# Exploring a minibinder's interface with FlgN

The target is the flagellar biosynthesis protein FlgN from an unclassified member of candidate division Zixibacteria, and the binder is a helical miniprotein of 79 residues. Every structure here is computed, and every change in binding reflects how a model rates the predicted interface, not a measurement.

Target sequence: MSSLVSQLIEVINKEITCLERFLTLLSQEQKLLVENDIDSLQRSGNDQQRIIWDARKLEEDRIKLTDCLAEKLKIERGEVNISKLIELVEESYSAKLRELHSTLSSLYAKLERQRKKNEFLIRQSMKYVDQSIKIFLGLEKEDQNYSASQRRNQKVQTEKITTQLV

Starting design: MARMRARRRRRRRRRRRLRRLLRRLKSSVERGVRDNRFDPDEEGALEKLVDLFEQHVDEYAAEVNAEKMLEIAEGIIEF

The binder lays its long second helix across FlgN's helices. Early in that helix, binder Leu46, Leu49 and Phe53 cover a hydrophobic stretch of the target running from Met126 to Phe136. Further along, binder Met69 sits by target Leu19 and Phe22, and the terminal Phe79 reaches target Leu8 and Ile82. The first helix contributes little beyond Leu25.

Each mutant is compared with the baseline, the best design so far. Swapped residues always belong to the binder.

## 1. Positions 60 and 72

The swaps are Tyr60 to Phe and Ile72 to Met. Tyr60 lies against target Ile122 and Met126, and Ile72 against target Ala55 and Arg56. The calculation finds little difference, so the starting design remains the baseline.

Phe60 keeps its partners and adds target Arg123, while Met72 trades target Arg56 for Glu15 and Leu19. Both swaps conserve nonpolar bulk, which probably explains the tolerance.

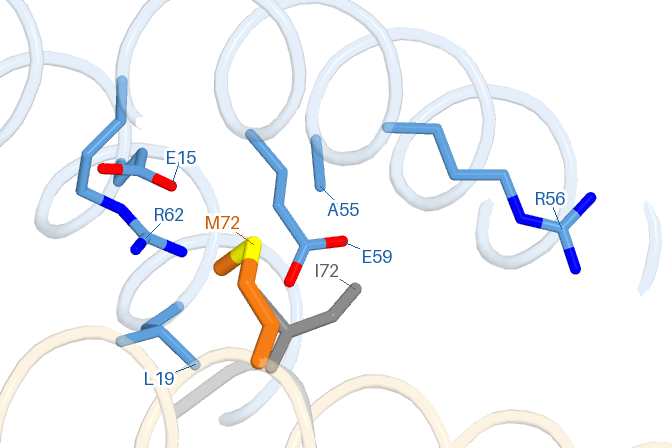
Ile72 to Met near target Glu15, Leu19, Ala55 and Arg56, with the old side chain gray, the new one orange and target residues blue. The close-ups each come from a single predicted structure, whose polar contacts are dashed; the text goes by what most predictions agree on, which may be fewer bonds.

## 2. Positions 63, 69 and 74

This mutant combines Glu63 to Asn, Met69 to Trp and Glu74 to Tyr. Glu63 forms a salt bridge with target Arg115, Met69 nestles among target Cys18, Leu19, Phe22, Ile52 and Ala55, and Glu74 hydrogen-bonds to target Tyr108. It is predicted to bind worse and is set aside.

Trp69 keeps the methionine's neighbors and adds target Ile51, but the salt bridge and hydrogen bond are gone. Those losses may be the cost, or the rigid indole may fit awkwardly.

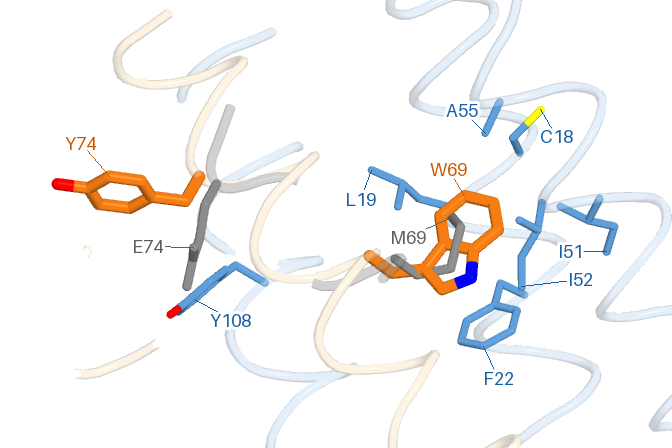
Met69 to Trp and Glu74 to Tyr, with target Leu19, Phe22, Ile52 and Tyr108.

## 3. Positions 25, 48 and 53

Here we have Leu25 to Phe, Lys48 to Val and Phe53 to Val. Leu25 touches target Ile133, Lys48 hydrogen-bonds to the backbone of target Leu165, and Phe53 covers target Met126 and Val129. The calculation disfavors the combination.

Phe25 adds target Phe136, but Val48 loses hold of FlgN, and Val53 exchanges target Met126 for Ile133. The valines are probably too short to replace what was removed.

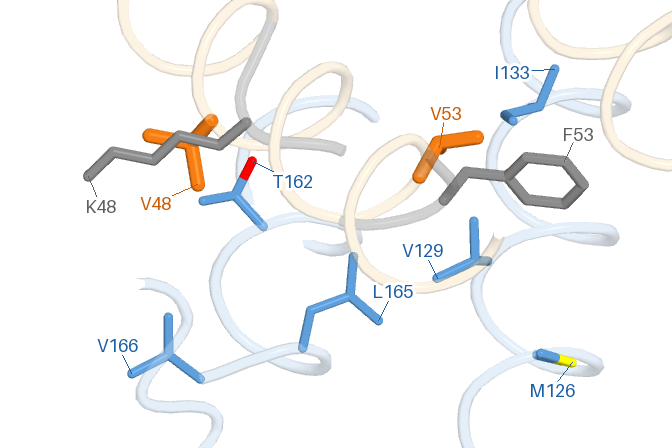
Phe53 to Val and Lys48 to Val, with target Met126, Val129, Ile133 and Leu165.

## 4. Positions 46 and 70

Leu46 to Trp alters a contact with target Ile133 and Phe136, and Leu70 to Lys alters one with target Tyr108, Leu111 and Glu112. By the score this is a draw, and the baseline stays.

The binder repositions, leaving Trp46 without a consistent partner. Lys70 forms a salt bridge with target Glu112 but also approaches the positive Arg115. New charge pairing may offset lost hydrophobic contact.

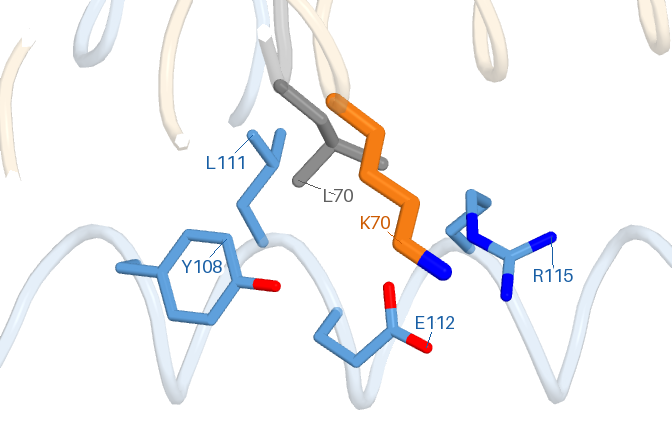
Leu70 to Lys among target Tyr108, Leu111, Glu112 and Arg115.

## 5. Positions 25, 69 and 77

The swaps are Leu25 to Arg, beside target Ile133; Met69 to Ile, in the pocket around target Phe22; and Ile77 to Leu, against target His101 and Leu104. Predicted binding is essentially unchanged, and none is kept.

In a shifted arrangement, Arg25 pairs with target Asp130 and Leu77 adds target Tyr108, while Ile69 retains only target Leu19 and Phe22. Gains and losses may be cancelling.

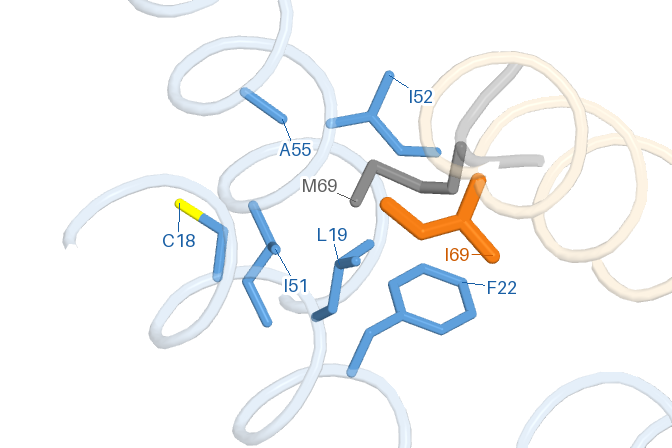
Met69 to Ile beside target Cys18, Leu19, Phe22, Ile52 and Ala55.

## 6. Positions 65 and 69

Asn65 to Asp comes with Met69 to Leu. Both original residues touch target Phe22 and Ile52, and Asn65 also meets target Gln48. The mutant is about level with the baseline, which stands.

Asp65 only grazes FlgN, whereas Leu69 holds target Leu19, Phe22 and Ile52. Leucine apparently fills enough of the pocket, and a new salt bridge from binder Arg11 to target Glu119 may compensate too.

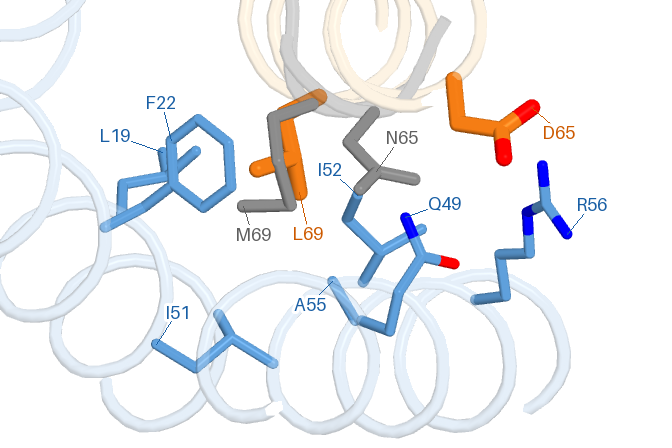
Met69 to Leu and Asn65 to Asp, with target Leu19, Phe22, Gln49 and Ile52.

## 7. Positions 60 and 79

Next come Tyr60 to Trp, against target Ile122 and Met126, and Phe79 to Tyr, in a pocket that includes target Leu8, Ile82 and Leu85. The result is inferior by the score.

Trp60 adds target Ser125. Tyr79 gains target Ile12 and Arg62 but leaves Leu85, and binder contacts loosen around target Phe136 and Leu137. A hydroxyl may suit the largely nonpolar pocket poorly, though the larger ring at 60 could equally be responsible.

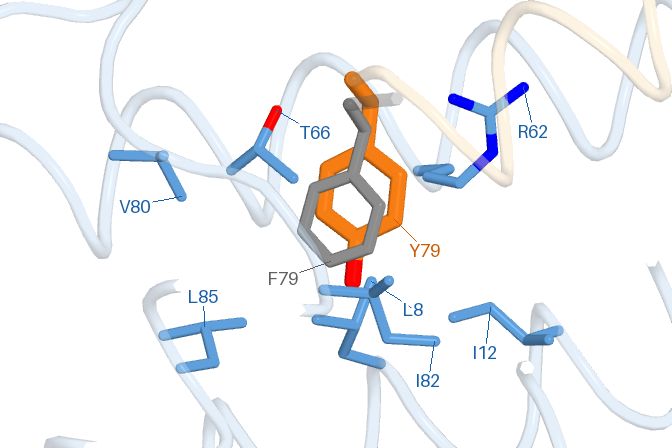
Phe79 to Tyr among target Leu8, Ile12, Arg62, Ile82 and Leu85.

## 8. Positions 52 and 66

Leu52 to Asp replaces a contact with target Asn36, Ile38 and Val129, and Ala66 to Lys enlarges a residue facing target Phe22 and Arg115. Binding is predicted to be worse.

Lys66 finds a salt bridge with target Glu29, but Asp52 hardly reaches the leucine's old partners, and binder Lys48 loses its hydrogen bond. Placing a carboxylate beside nonpolar side chains plausibly costs more than the bridge returns.

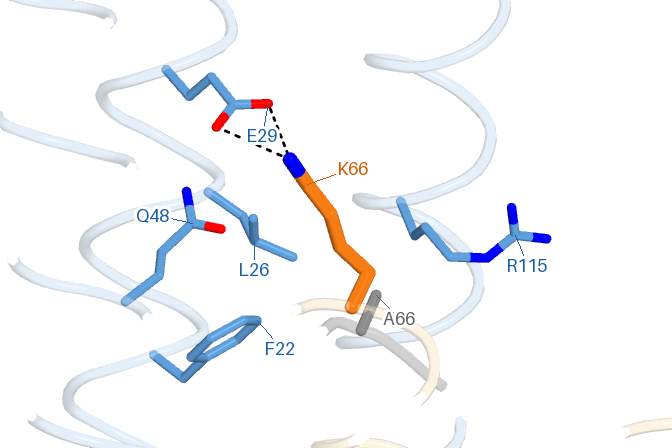
Ala66 to Lys near target Phe22, Leu26, Glu29 and Arg115.

## 9. Positions 63 and 77

This mutant pairs Glu63 to Gln with Ile77 to Leu. Glu63 bridges to target Arg115 but also lies against the negative Glu119, and Ile77 touches target His101 and Leu104. The calculation favors it, and it becomes the baseline.

Gln63 gives up the bridge and stays against target Glu119, now without charge repulsion. Leu77 keeps its partners and adds target Ser105. Relief of repulsion is a reasonable explanation, but leucine's shape may contribute. Neutralizing position 63 is no guarantee, since mutant 2 did so too.

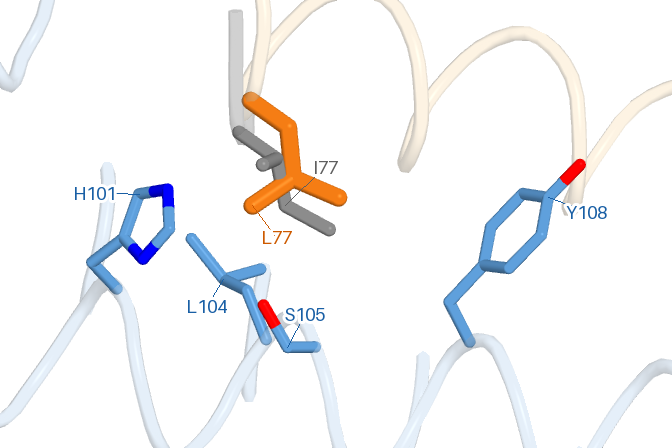
Ile77 to Leu with target His101, Leu104, Ser105 and Tyr108.

## 10. Positions 11, 25 and 78

The swaps are Arg11 to Glu, Leu25 to Arg and Glu78 to Asp. Arg11 has no regular partner, Leu25 rests on target Ile133, and Glu78 brushes target Asn81. This mutant is predicted to bind better, so all three swaps join the baseline.

Arg25 keeps target Ile133 and forms a salt bridge with Asp130, despite the nearby positive Lys134. Its long aliphatic stem and charged tip suit this edge of the hydrophobic patch. Glu11 approaches the like-charged target Glu119 and Asp78 is free, so Arg25 is the likeliest contributor, although it brought no net gain in mutant 5.

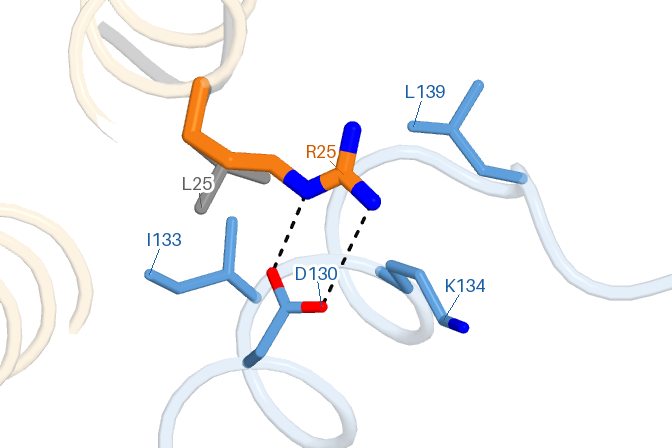
Leu25 to Arg beside target Asp130, Ile133 and Lys134.

## 11. Positions 30, 39 and 53

Glu30 to Arg and Asp39 to Pro change residues that do not engage FlgN. They accompany Phe53 to Tyr, whose original ring now spans target Met126, Val129, Asp130 and Ile133. The mutant is predicted to bind much worse.

The binder moves, Tyr53 keeps only target Met126 and Val129, and the bridge from Arg25 to target Asp130 breaks. Arg30 and Pro39 remain unengaged. The hydroxyl may be hard to accommodate, though proline could also reshape the binder's loop.

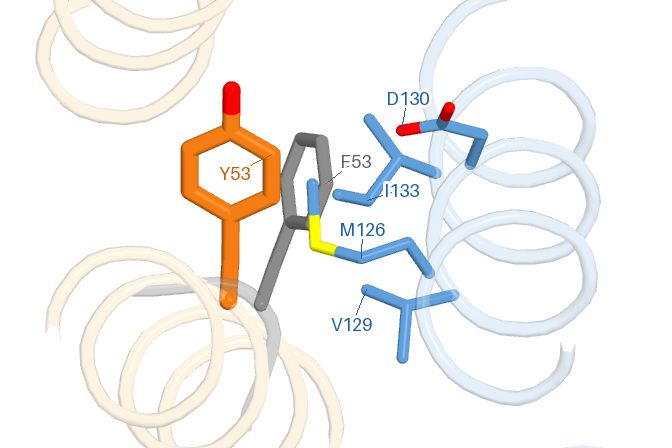
Phe53 to Tyr with target Met126, Val129, Asp130 and Ile133.

## 12. Positions 7, 18 and 53

Here the swaps are Arg7 to Tyr, Leu18 to Gln and Phe53 to Asp. Arg7 sits near the like-charged target Arg115, while Leu18 and Phe53 share target Met126. By the score, the mutant is inferior.

Tyr7 hydrogen-bonds to target Arg115 and Gln18 stays on Met126, but Asp53 retains only Val129. A small acid is probably a poor cover for this nonpolar surface, especially near target Asp130.

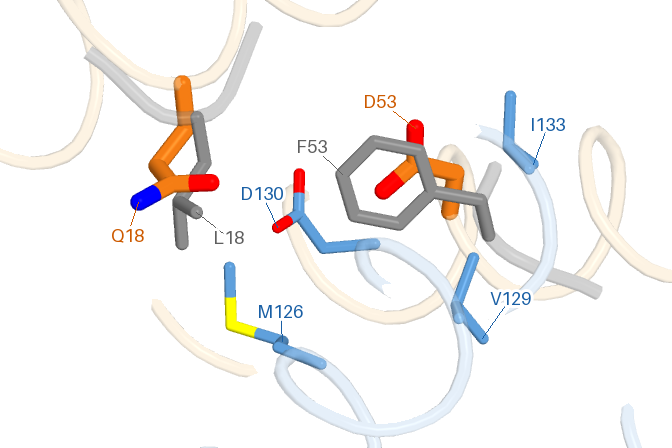
Phe53 to Asp and Leu18 to Gln, with target Met126, Val129, Asp130 and Ile133.

## 13. Positions 32 and 53

Gly32 to Ala, at a position that makes no lasting contact, is paired with Phe53 to Tyr, on the patch around target Val129. The calculation strongly disfavors the pair.

The binder settles differently, with neither new residue engaging FlgN. Tyr53 has now accompanied large drops with different companions, making it the leading suspect, although it is never tested alone.

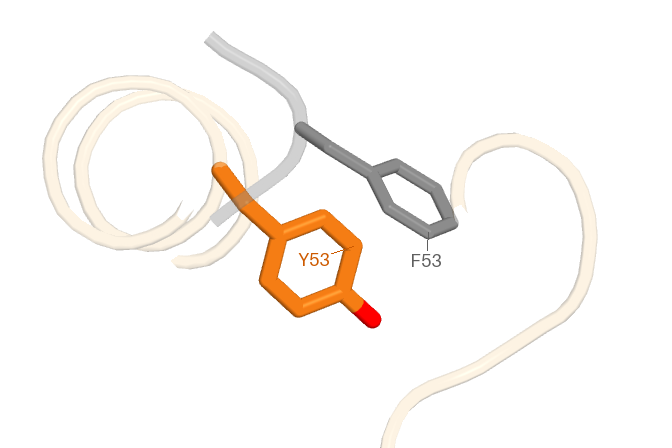
Phe53 to Tyr, with the old binder laid onto the new pose and no target residue close enough to draw.

## 14. Positions 45, 59 and 60

This mutant carries Ala45 to Tyr, Glu59 to Leu and Tyr60 to Lys. Ala45 touches target Thr162, and Glu59 meets target Leu33, Leu41 and Ile122. Tyr60 hydrogen-bonds to target Glu119 and covers Ile122, Arg123 and Met126. The prediction is for worse binding.

The binder slides, bringing Tyr45 to target Phe136 and Leu59 to target Ile122, Ser125 and Met126. Lys60 merely skims Met126. Losing the ring's broad contact may be the main cost.

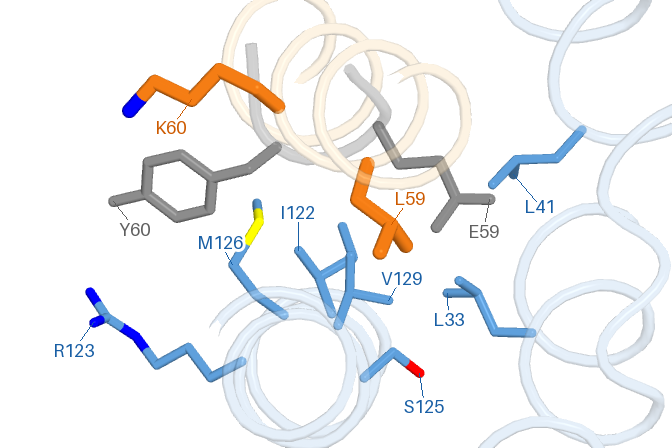
Glu59 to Leu and Tyr60 to Lys, with target Leu33, Leu41, Ile122 and Met126.

## 15. Positions 62 and 69

Ala62 to Val enlarges a residue lightly touching target Gln48, and Met69 to Ile revisits the pocket around target Phe22. The mutant is disfavored by the calculation.

Val62 adds target Glu29 and Leu41, but Ile69 again keeps only target Leu19 and Phe22, and Arg25 switches from target Asp130 to Glu140. Isoleucine probably underfills the pocket. Since mutant 5 tolerated it, the accompanying changes likely matter as well.

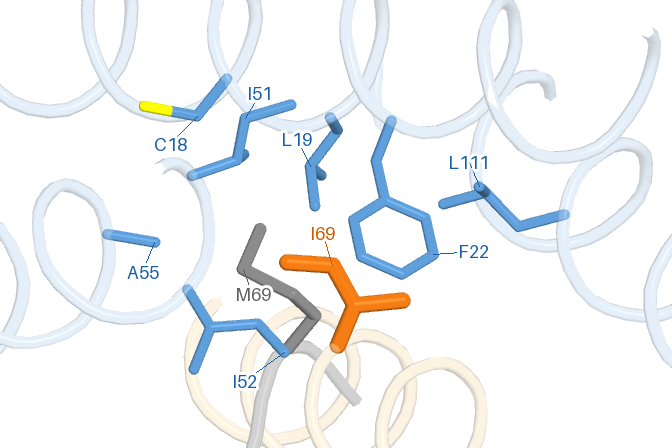
Met69 to Ile among target Cys18, Leu19, Phe22, Ile51, Ile52 and Ala55.

## The resulting design

The best design is mutant 10, which carries Arg11 to Glu, Leu25 to Arg, Glu63 to Gln, Ile77 to Leu and Glu78 to Asp. It is predicted to bind better than the start, with a confidently modelled interface.

Final sequence: MARMRARRRRERRRRRRLRRLLRRRKSSVERGVRDNRFDPDEEGALEKLVDLFEQHVDEYAAQVNAEKMLEIAEGILDF

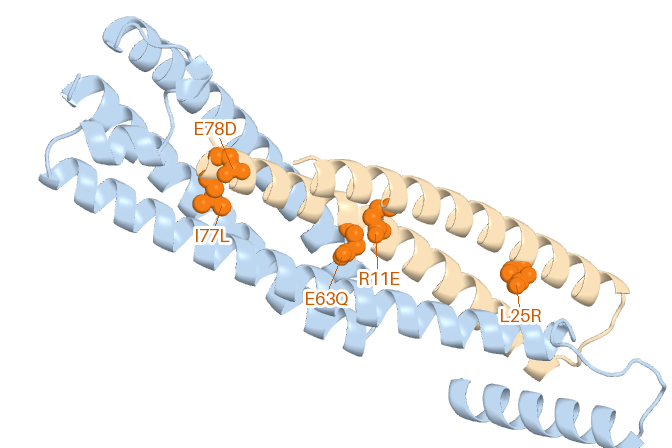
The final complex, with FlgN pale blue, the binder pale orange and side chains that differ from the start as orange spheres.

## What FlgN wants from a binder

The predictions favor a long helix with hydrophobic contacts spread along it. Binder Leu49 and Phe53 cover the patch around target Val129 and Ile133, and every mutant replacing Phe53 is disfavored. Position 60 suits Tyr or Phe against target Ile122 and Met126. Met69 fills the pocket at target Leu19 and Phe22 well, with Leu tolerated, while Ile76, Leu77 and Phe79 secure the far end.

Around these anchors, the favored designs place neutral Gln63 beside target Glu119, and the best adds Arg25 within reach of target Asp130. The calculations argue most against Tyr at 53, and also against small or acidic residues there. More tentatively, because the swaps come in groups, they discourage Asp at 52, Lys or Trp at 60, Trp at 69 and Tyr at 79.